# Fitting a minibinder to a winged helix-turn-helix domain

Target, a winged helix-turn-helix domain-containing protein from Pseudomonadota: MGNSKQSKCYNISLTAQRSRILSWLSEGKTLTTFQARNKLEIMHPSGRVLELRQRGWNIKTDWTTELSPEGVAHRVAKYFLAGGRNDA

Starting minibinder: MLRRLSRKMRRFRREFFRILREQNLRPYRQEGNTYYFSPSSAIYALDPFNETLHEFGITDFTLEERDGHAYYRVYDEETGAYLVFIFQYSYYR

Co-folded model of the target and the binder:
Amino acid sequence: MGNSKQSKCYNISLTAQRSRILSWLSEGKTLTTFQARNKLEIMHPSGRVLELRQRGWNIKTDWTTELSPEGVAHRVAKYFLAGGRNDA
Amino acid sequence: MLRRLSRKMRRFRREFFRILREQNLRPYRQEGNTYYFSPSSAIYALDPFNETLHEFGITDFTLEERDGHAYYRVYDEETGAYLVFIFQYSYYR
Repeated sequence: MGNSKQSKCYNISLTAQRSRILSWLSEGKTLTTFQARNKLEIMHPSGRVLELRQRGWNIKTDWTTELSPEGVAHRVAKYFLAGGRNDA
Repeated sequence: MLRRLSRKMRRFRREFFRILREQNLRPYRQEGNTYYFSPSSAIYALDPFNETLHEFGITDFTLEERDGHAYYRVYDEETGAYLVFIFQYSYYR
């Protein structure tokens, strides 16, 4: 099983990314793509949000505007927990 | 006709690309039902893609990530067709 350690590191990395997103959102904060990349070191945050939604987390999206490093305004997702998993 | 998408999948695709057009984003290549996004557009297209999947309640899809690419395969259960979206969100050497 030559690469099983690499597979575990990859899965641990994704699990860690999802945990960082949940920790951020659980504090009642919103998370944008810019914040995910710069503050949480997550390059594909929408993929992690998709996985969390599949796992039952009630994550909602608002849209906001962020500036690219070149200063160009882009419309990006702003994620937040809507009542968490116990929202009735 | 055998390869056409269901109404739900056509509405999903239309809504996703409507959002992209509002932000002047587009795939650099399309081959049938497969769409390719370069890194300059992929980072901004992934958010609306994910959100549109969620809004449409689409759960029958797979996501594979390798070599800085996200490969989304969205299965149209009604017709047996696939929509494939390939987002390159980083460069590799």

The site spans target helices bearing Thr33, Arg37 and Arg53, a loop bearing His44, and strands bearing Trp63 and Arg75. The binder meets it mainly with helix 2. All structures and effects here are model predictions, untested by experiment. Each round alters the template, the best design so far.

## Helix 2 and strand 3

What do Leu53Met, Phe61Ile and Glu65Phe do together? Binder Leu53 has no steady contact, Phe61 rests on target Leu50, and Glu65 touches target His44 and pairs with Arg48. Predicted binding is weaker. No reliable pose emerges; losing the salt bridge may contribute.

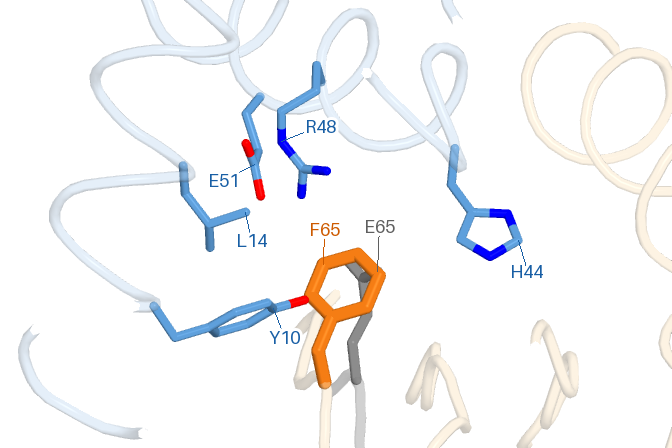
Glu65Phe, old side chain gray and new orange, with target His44, Arg48 and Glu51 in blue. In every panel, a dashed line is a polar contact in that particular model; the text counts only contacts that most of the models share.

How do Asp47Tyr, Glu51His and His54Trp fare? Binder Asp47 hydrogen-bonds to target Thr33, Tyr79 and the Ala77 backbone. Binder Glu51 bonds to target Thr61 and Arg53, which His54 also touches. The variant is expected to be a much weaker binder. Its placement is uncertain, and bulky rings probably cannot replace this polar network.

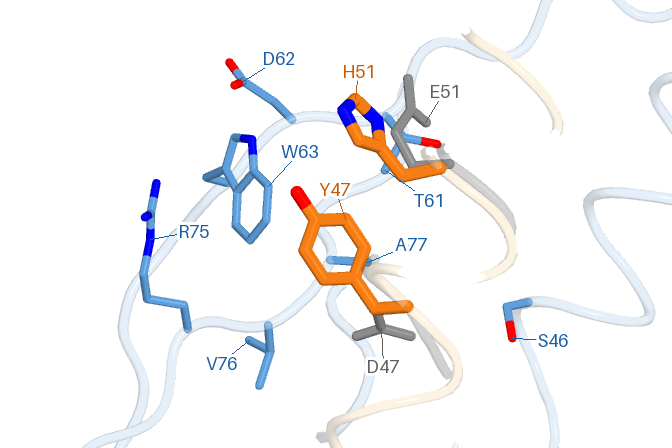
Asp47Tyr and Glu51His with target Thr61, Trp63 and Ala77.

What about Phe61Thr with Leu63Gln? Binder Phe61 covers target Leu50, while Leu63 grazes target His44, Gly47 and Arg48. Predicted binding is essentially unchanged, so the template stays. Binder Thr61 loses contact and Gln63 hydrogen-bonds to target Glu51, perhaps an even trade.

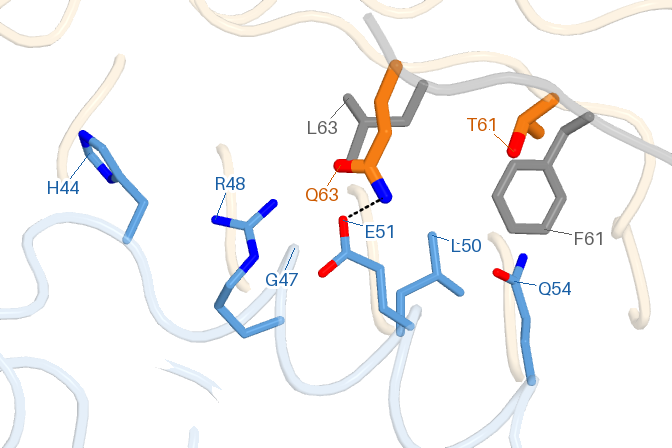
Leu63Gln and Phe61Thr with target Leu50 and Glu51.

## Around target Arg37, Trp63 and Ser46

What follows from Ser41Asp and Ile43Tyr? In the binder's helix 2, Ser41 makes no lasting contact and Ile43 leans on target Arg37. Predicted binding is stronger, and the pair enters the template. Tyr43 reaches target Thr33 as well as Arg37, while Asp41 stays unengaged. The added packing may help, but neither substitution is tested alone.

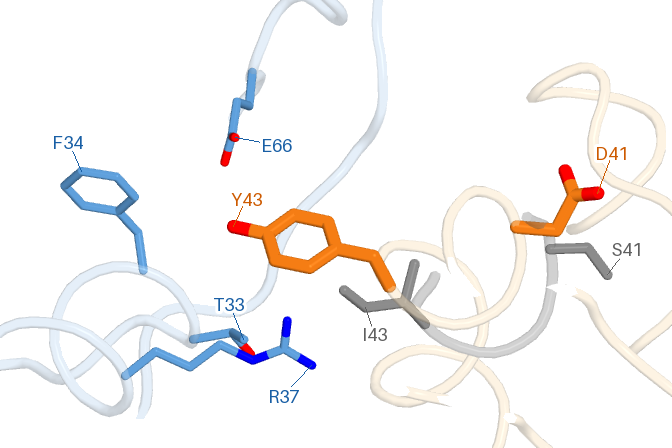
Ile43Tyr and Ser41Asp with target Thr33 and Arg37.

How does the model judge Tyr43Glu with Glu65Lys? Binder Tyr43 lies against target Thr33 and Arg37, and Glu65 pairs with target Arg48. It finds the variant much less likely to bind. No dependable pose remains. Lysine could repel target Arg48, and removing the ring may add to the cost.

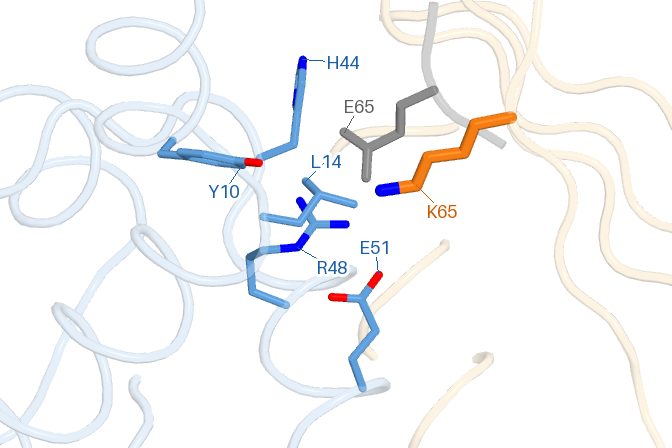
Glu65Lys with target His44, Arg48 and Glu51.

What does Pro48Tyr do alone? Binder Pro48, in helix 2, sits against target Trp63. Predicted binding is much stronger, making this the template. Tyr48 packs against target Trp63 and Arg75 and hydrogen-bonds to the latter's backbone. Binder Gln23, Tyr43 and Tyr89 also gain hydrogen bonds. A broad ring plausibly covers this surface better, and removing proline may also ease the helix.

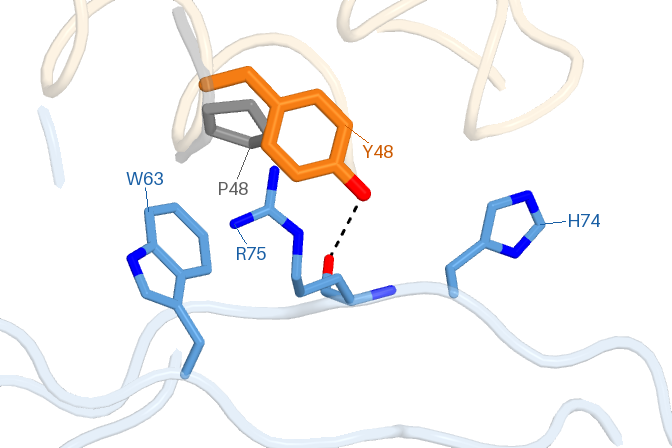
Pro48Tyr with target Trp63, His74 and Arg75.

Does Ser38Asp matter? This binder loop serine has no stable target contact. Predicted binding stays about level, and the template is kept. Aspartate finds no partner either, which may explain the indifference, although binder Tyr72 loses its hydrogen bond to target His44.

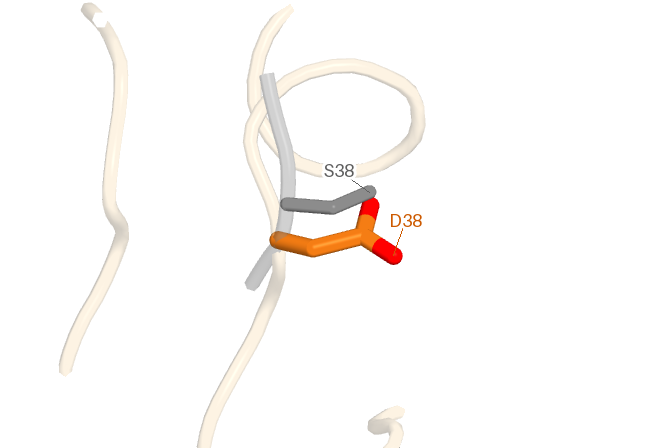
Ser38Asp, with no target residue close enough to draw.

What happens with Tyr43Glu and Phe61Thr? Binder Tyr43 touches target Thr33 and Arg37 and now hydrogen-bonds to Glu66; Phe61 meets target Leu50. The design is expected to be a weaker binder. Glu43 forms a salt bridge with target Arg37, and the Thr61 backbone bonds to target Gln54, but binder Gln23 and Tyr44 lose contacts. The new charge pair apparently fails to repay the lost packing.

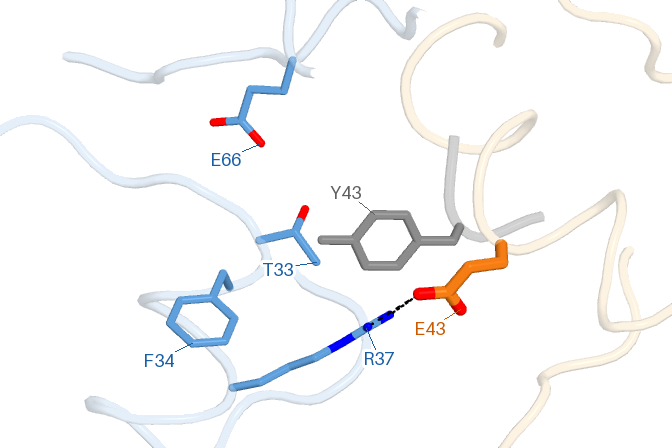
Tyr43Glu with target Thr33, Arg37 and Glu66.

What is the effect of Asn50Arg? Binder Asn50, in helix 2, nestles against target Ser46 and hydrogen-bonds to it. Predicted binding is far weaker. The model cannot place the binder confidently. Arginine may be too long here, and its charge may be unwelcome near target Arg53.

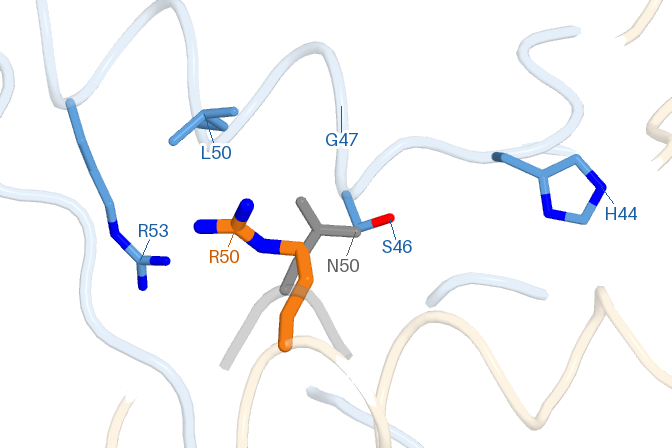
Asn50Arg with target His44, Ser46 and Arg53.

How do Leu25Phe and Tyr48Asp compare with the template? Binder loop residue Leu25 brushes target His74, while Tyr48 spans target Trp63 and Arg75. By the model, binding is much less likely. Phe25 packs on target His74, and Asp48 still touches Trp63 while forming a salt bridge with Arg75. This suggests that charge is a poor replacement for the ring, though Phe25 could share responsibility.

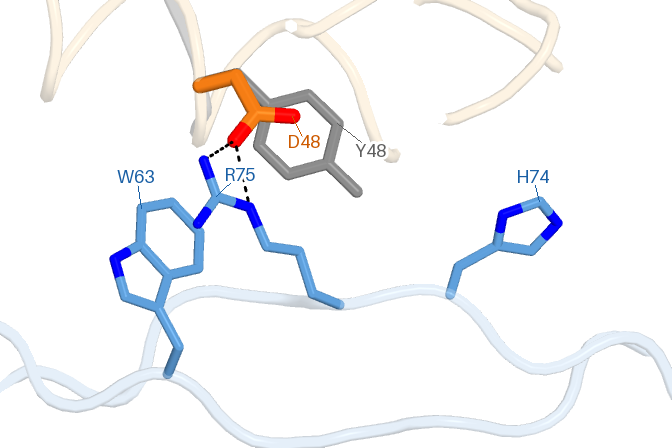
Tyr48Asp with target Trp63, His74 and Arg75.

What comes of Glu22Gln, Tyr48Ser and Tyr72Leu? Binder Glu22 now only skims target Arg75, Tyr48 covers target Trp63 and Arg75, and Tyr72, on strand 4, hydrogen-bonds to target His44. A much weaker binder is expected. Ser48 bonds to target Arg75 but leaves Trp63, while Gln22 and Leu72 hold no steady contacts. Lost aromatic packing is a plausible cause, though not isolated.

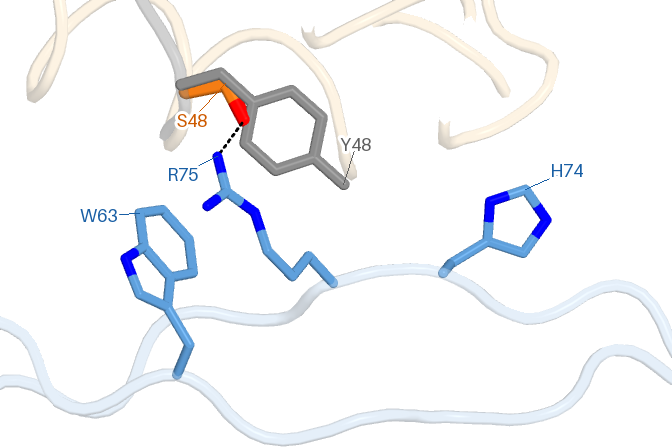
Tyr48Ser with target Trp63, His74 and Arg75.

And Asn33Arg, Tyr43Ile and Tyr48Trp? Binder loop residue Asn33 has no regular partner. Tyr43 contacts target Thr33, Arg37 and Glu66, and Tyr48 contacts target Trp63 and Arg75. Predicted binding is stronger, and all three are carried forward. Binder Arg33 stays free, Ile43 keeps only target Arg37, and Trp48 keeps only target Trp63. Several hydrogen bonds disappear, but binder Tyr44 gains target Phe34 and Asn50 bonds to target His44. The larger ring may seat the helix better, though the contacts do not settle the cause.

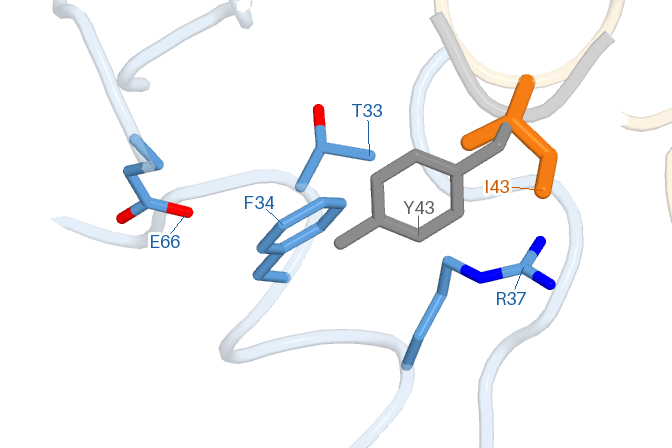
Tyr43Ile with target Thr33, Arg37 and Glu66.

## Around target Arg53 and His44

What does His54Gln change? Binder His54, in helix 2, rests against target Arg53. Predicted binding hardly moves, so histidine stays. Gln54 touches target Leu50 and Arg53 and hydrogen-bonds to the arginine. That bond may merely replace one made with water.

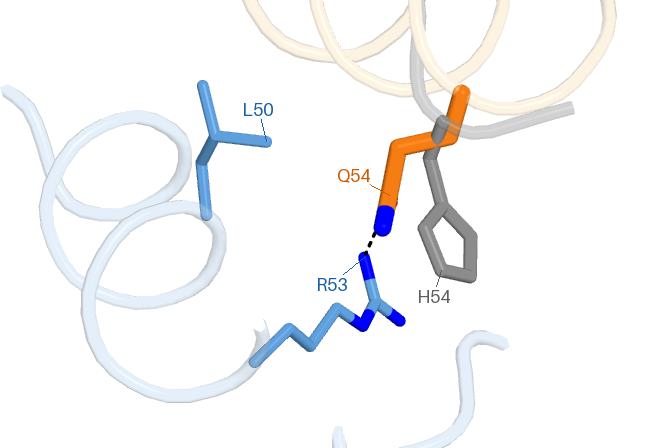
His54Gln with target Leu50 and Arg53.

How do Asp47Phe and Glu51Asn turn out? Binder Asp47 bonds to target Thr33 and the Ala77 backbone, Glu51 bonds to target Arg53 and Thr61, and both touch Trp63. The model makes binding far less likely. It finds no convincing pose. As in the earlier replacement of both acids, losing their hydrogen bonds and charge is the likely explanation.

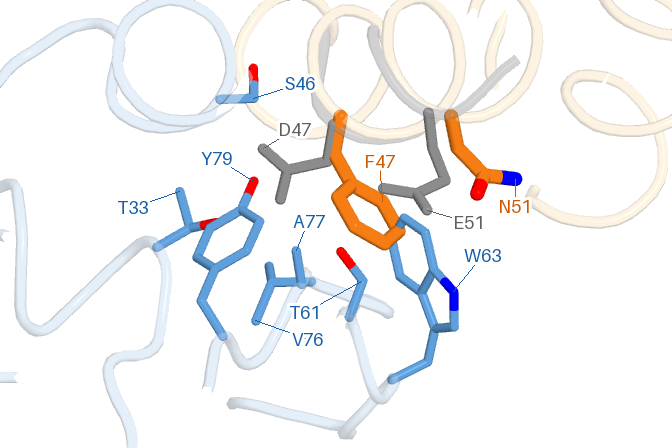
Asp47Phe and Glu51Asn, laid onto the template's pose, with target Thr33, Thr61, Trp63 and Ala77.

What results from Tyr89Phe? Binder loop residue Tyr89 packs against target Met43 and His44 and makes a backbone hydrogen bond with Arg37. Predicted binding is weaker. Phe89 keeps the packing but lacks that bond, and binder Asn50 and Tyr72 lose contacts with target His44. The hydroxyl seems to help organize this patch.

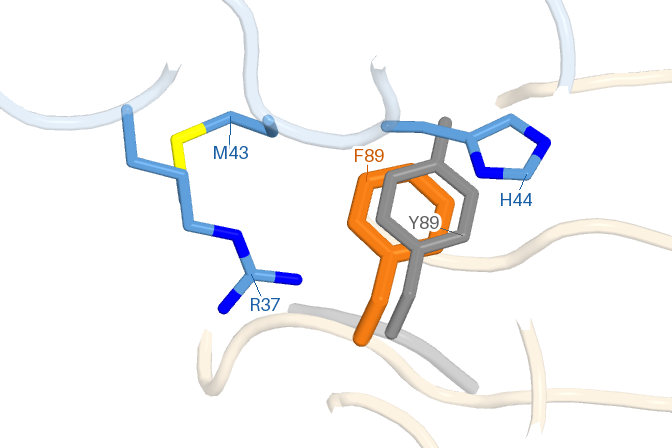
Tyr89Phe with target Arg37, Met43 and His44.

What do Leu53Ser, Glu65Asp and Tyr89Arg bring? Binder Leu53 grazes target Leu50, Glu65 bonds to target His44 and Arg48, and Tyr89 contacts target Arg37, Met43 and His44. The variant is expected to be a far weaker binder. The pose shifts: Ser53 still only grazes, Asp65 loses its partners, and Arg89 retains just target His44. Aspartate may be too short, and arginine may cover the patch poorly.

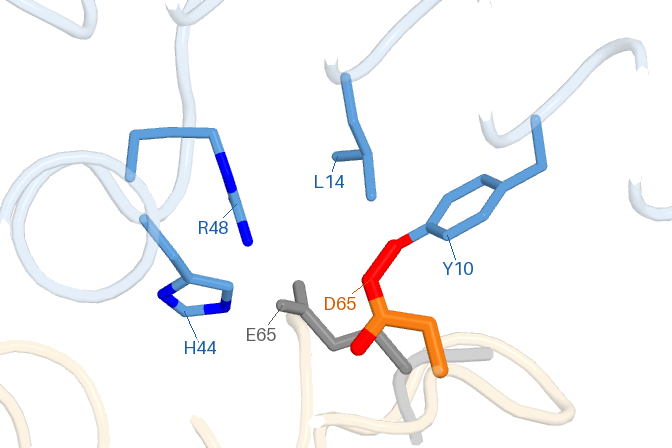
Glu65Asp with target His44 and Arg48.

## What this target wants

The best design carries Asn33Arg, Ser41Asp and Pro48Trp, with isoleucine restored at 43. Its modelled interface is confident, and its predicted binding is much stronger than the starting design's.

Final sequence: MLRRLSRKMRRFRREFFRILREQNLRPYRQEGRTYYFSPSDAIYALDWFNETLHEFGITDFTLEERDGHAYYRVYDEETGAYLVFIFQYSYYR

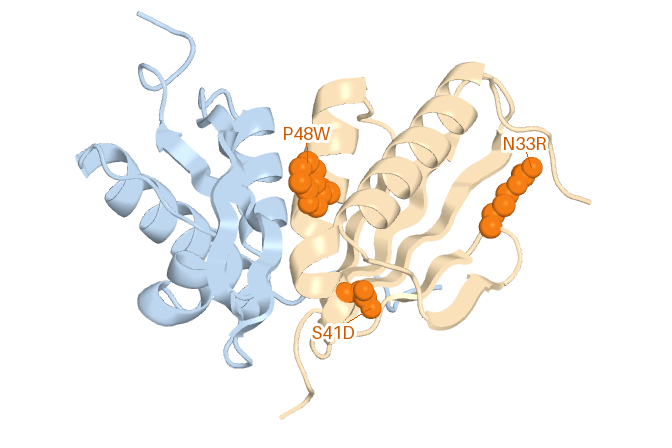
The final complex, target pale blue and binder pale orange, with side chains that differ from the start as orange spheres.

The predictions favor a large aromatic residue at binder position 48, against target Trp63. They favor keeping binder Asp47 and Glu51, only ever replaced together, to bond with target Thr33, Ala77, Thr61 and Arg53. Around target His44, they favor a compact Asn50, the reach and negative charge of Glu65, and Tyr89 with its hydroxyl. Binder position 43 appears to suit isoleucine or tyrosine packed against target Arg37, while positions 38 and 54 tolerate the substitutions tried.

The predictions argue against arginine at 50, small polar residues at 48, and trading packing at 43 or 48 for a salt bridge, even beside a target arginine.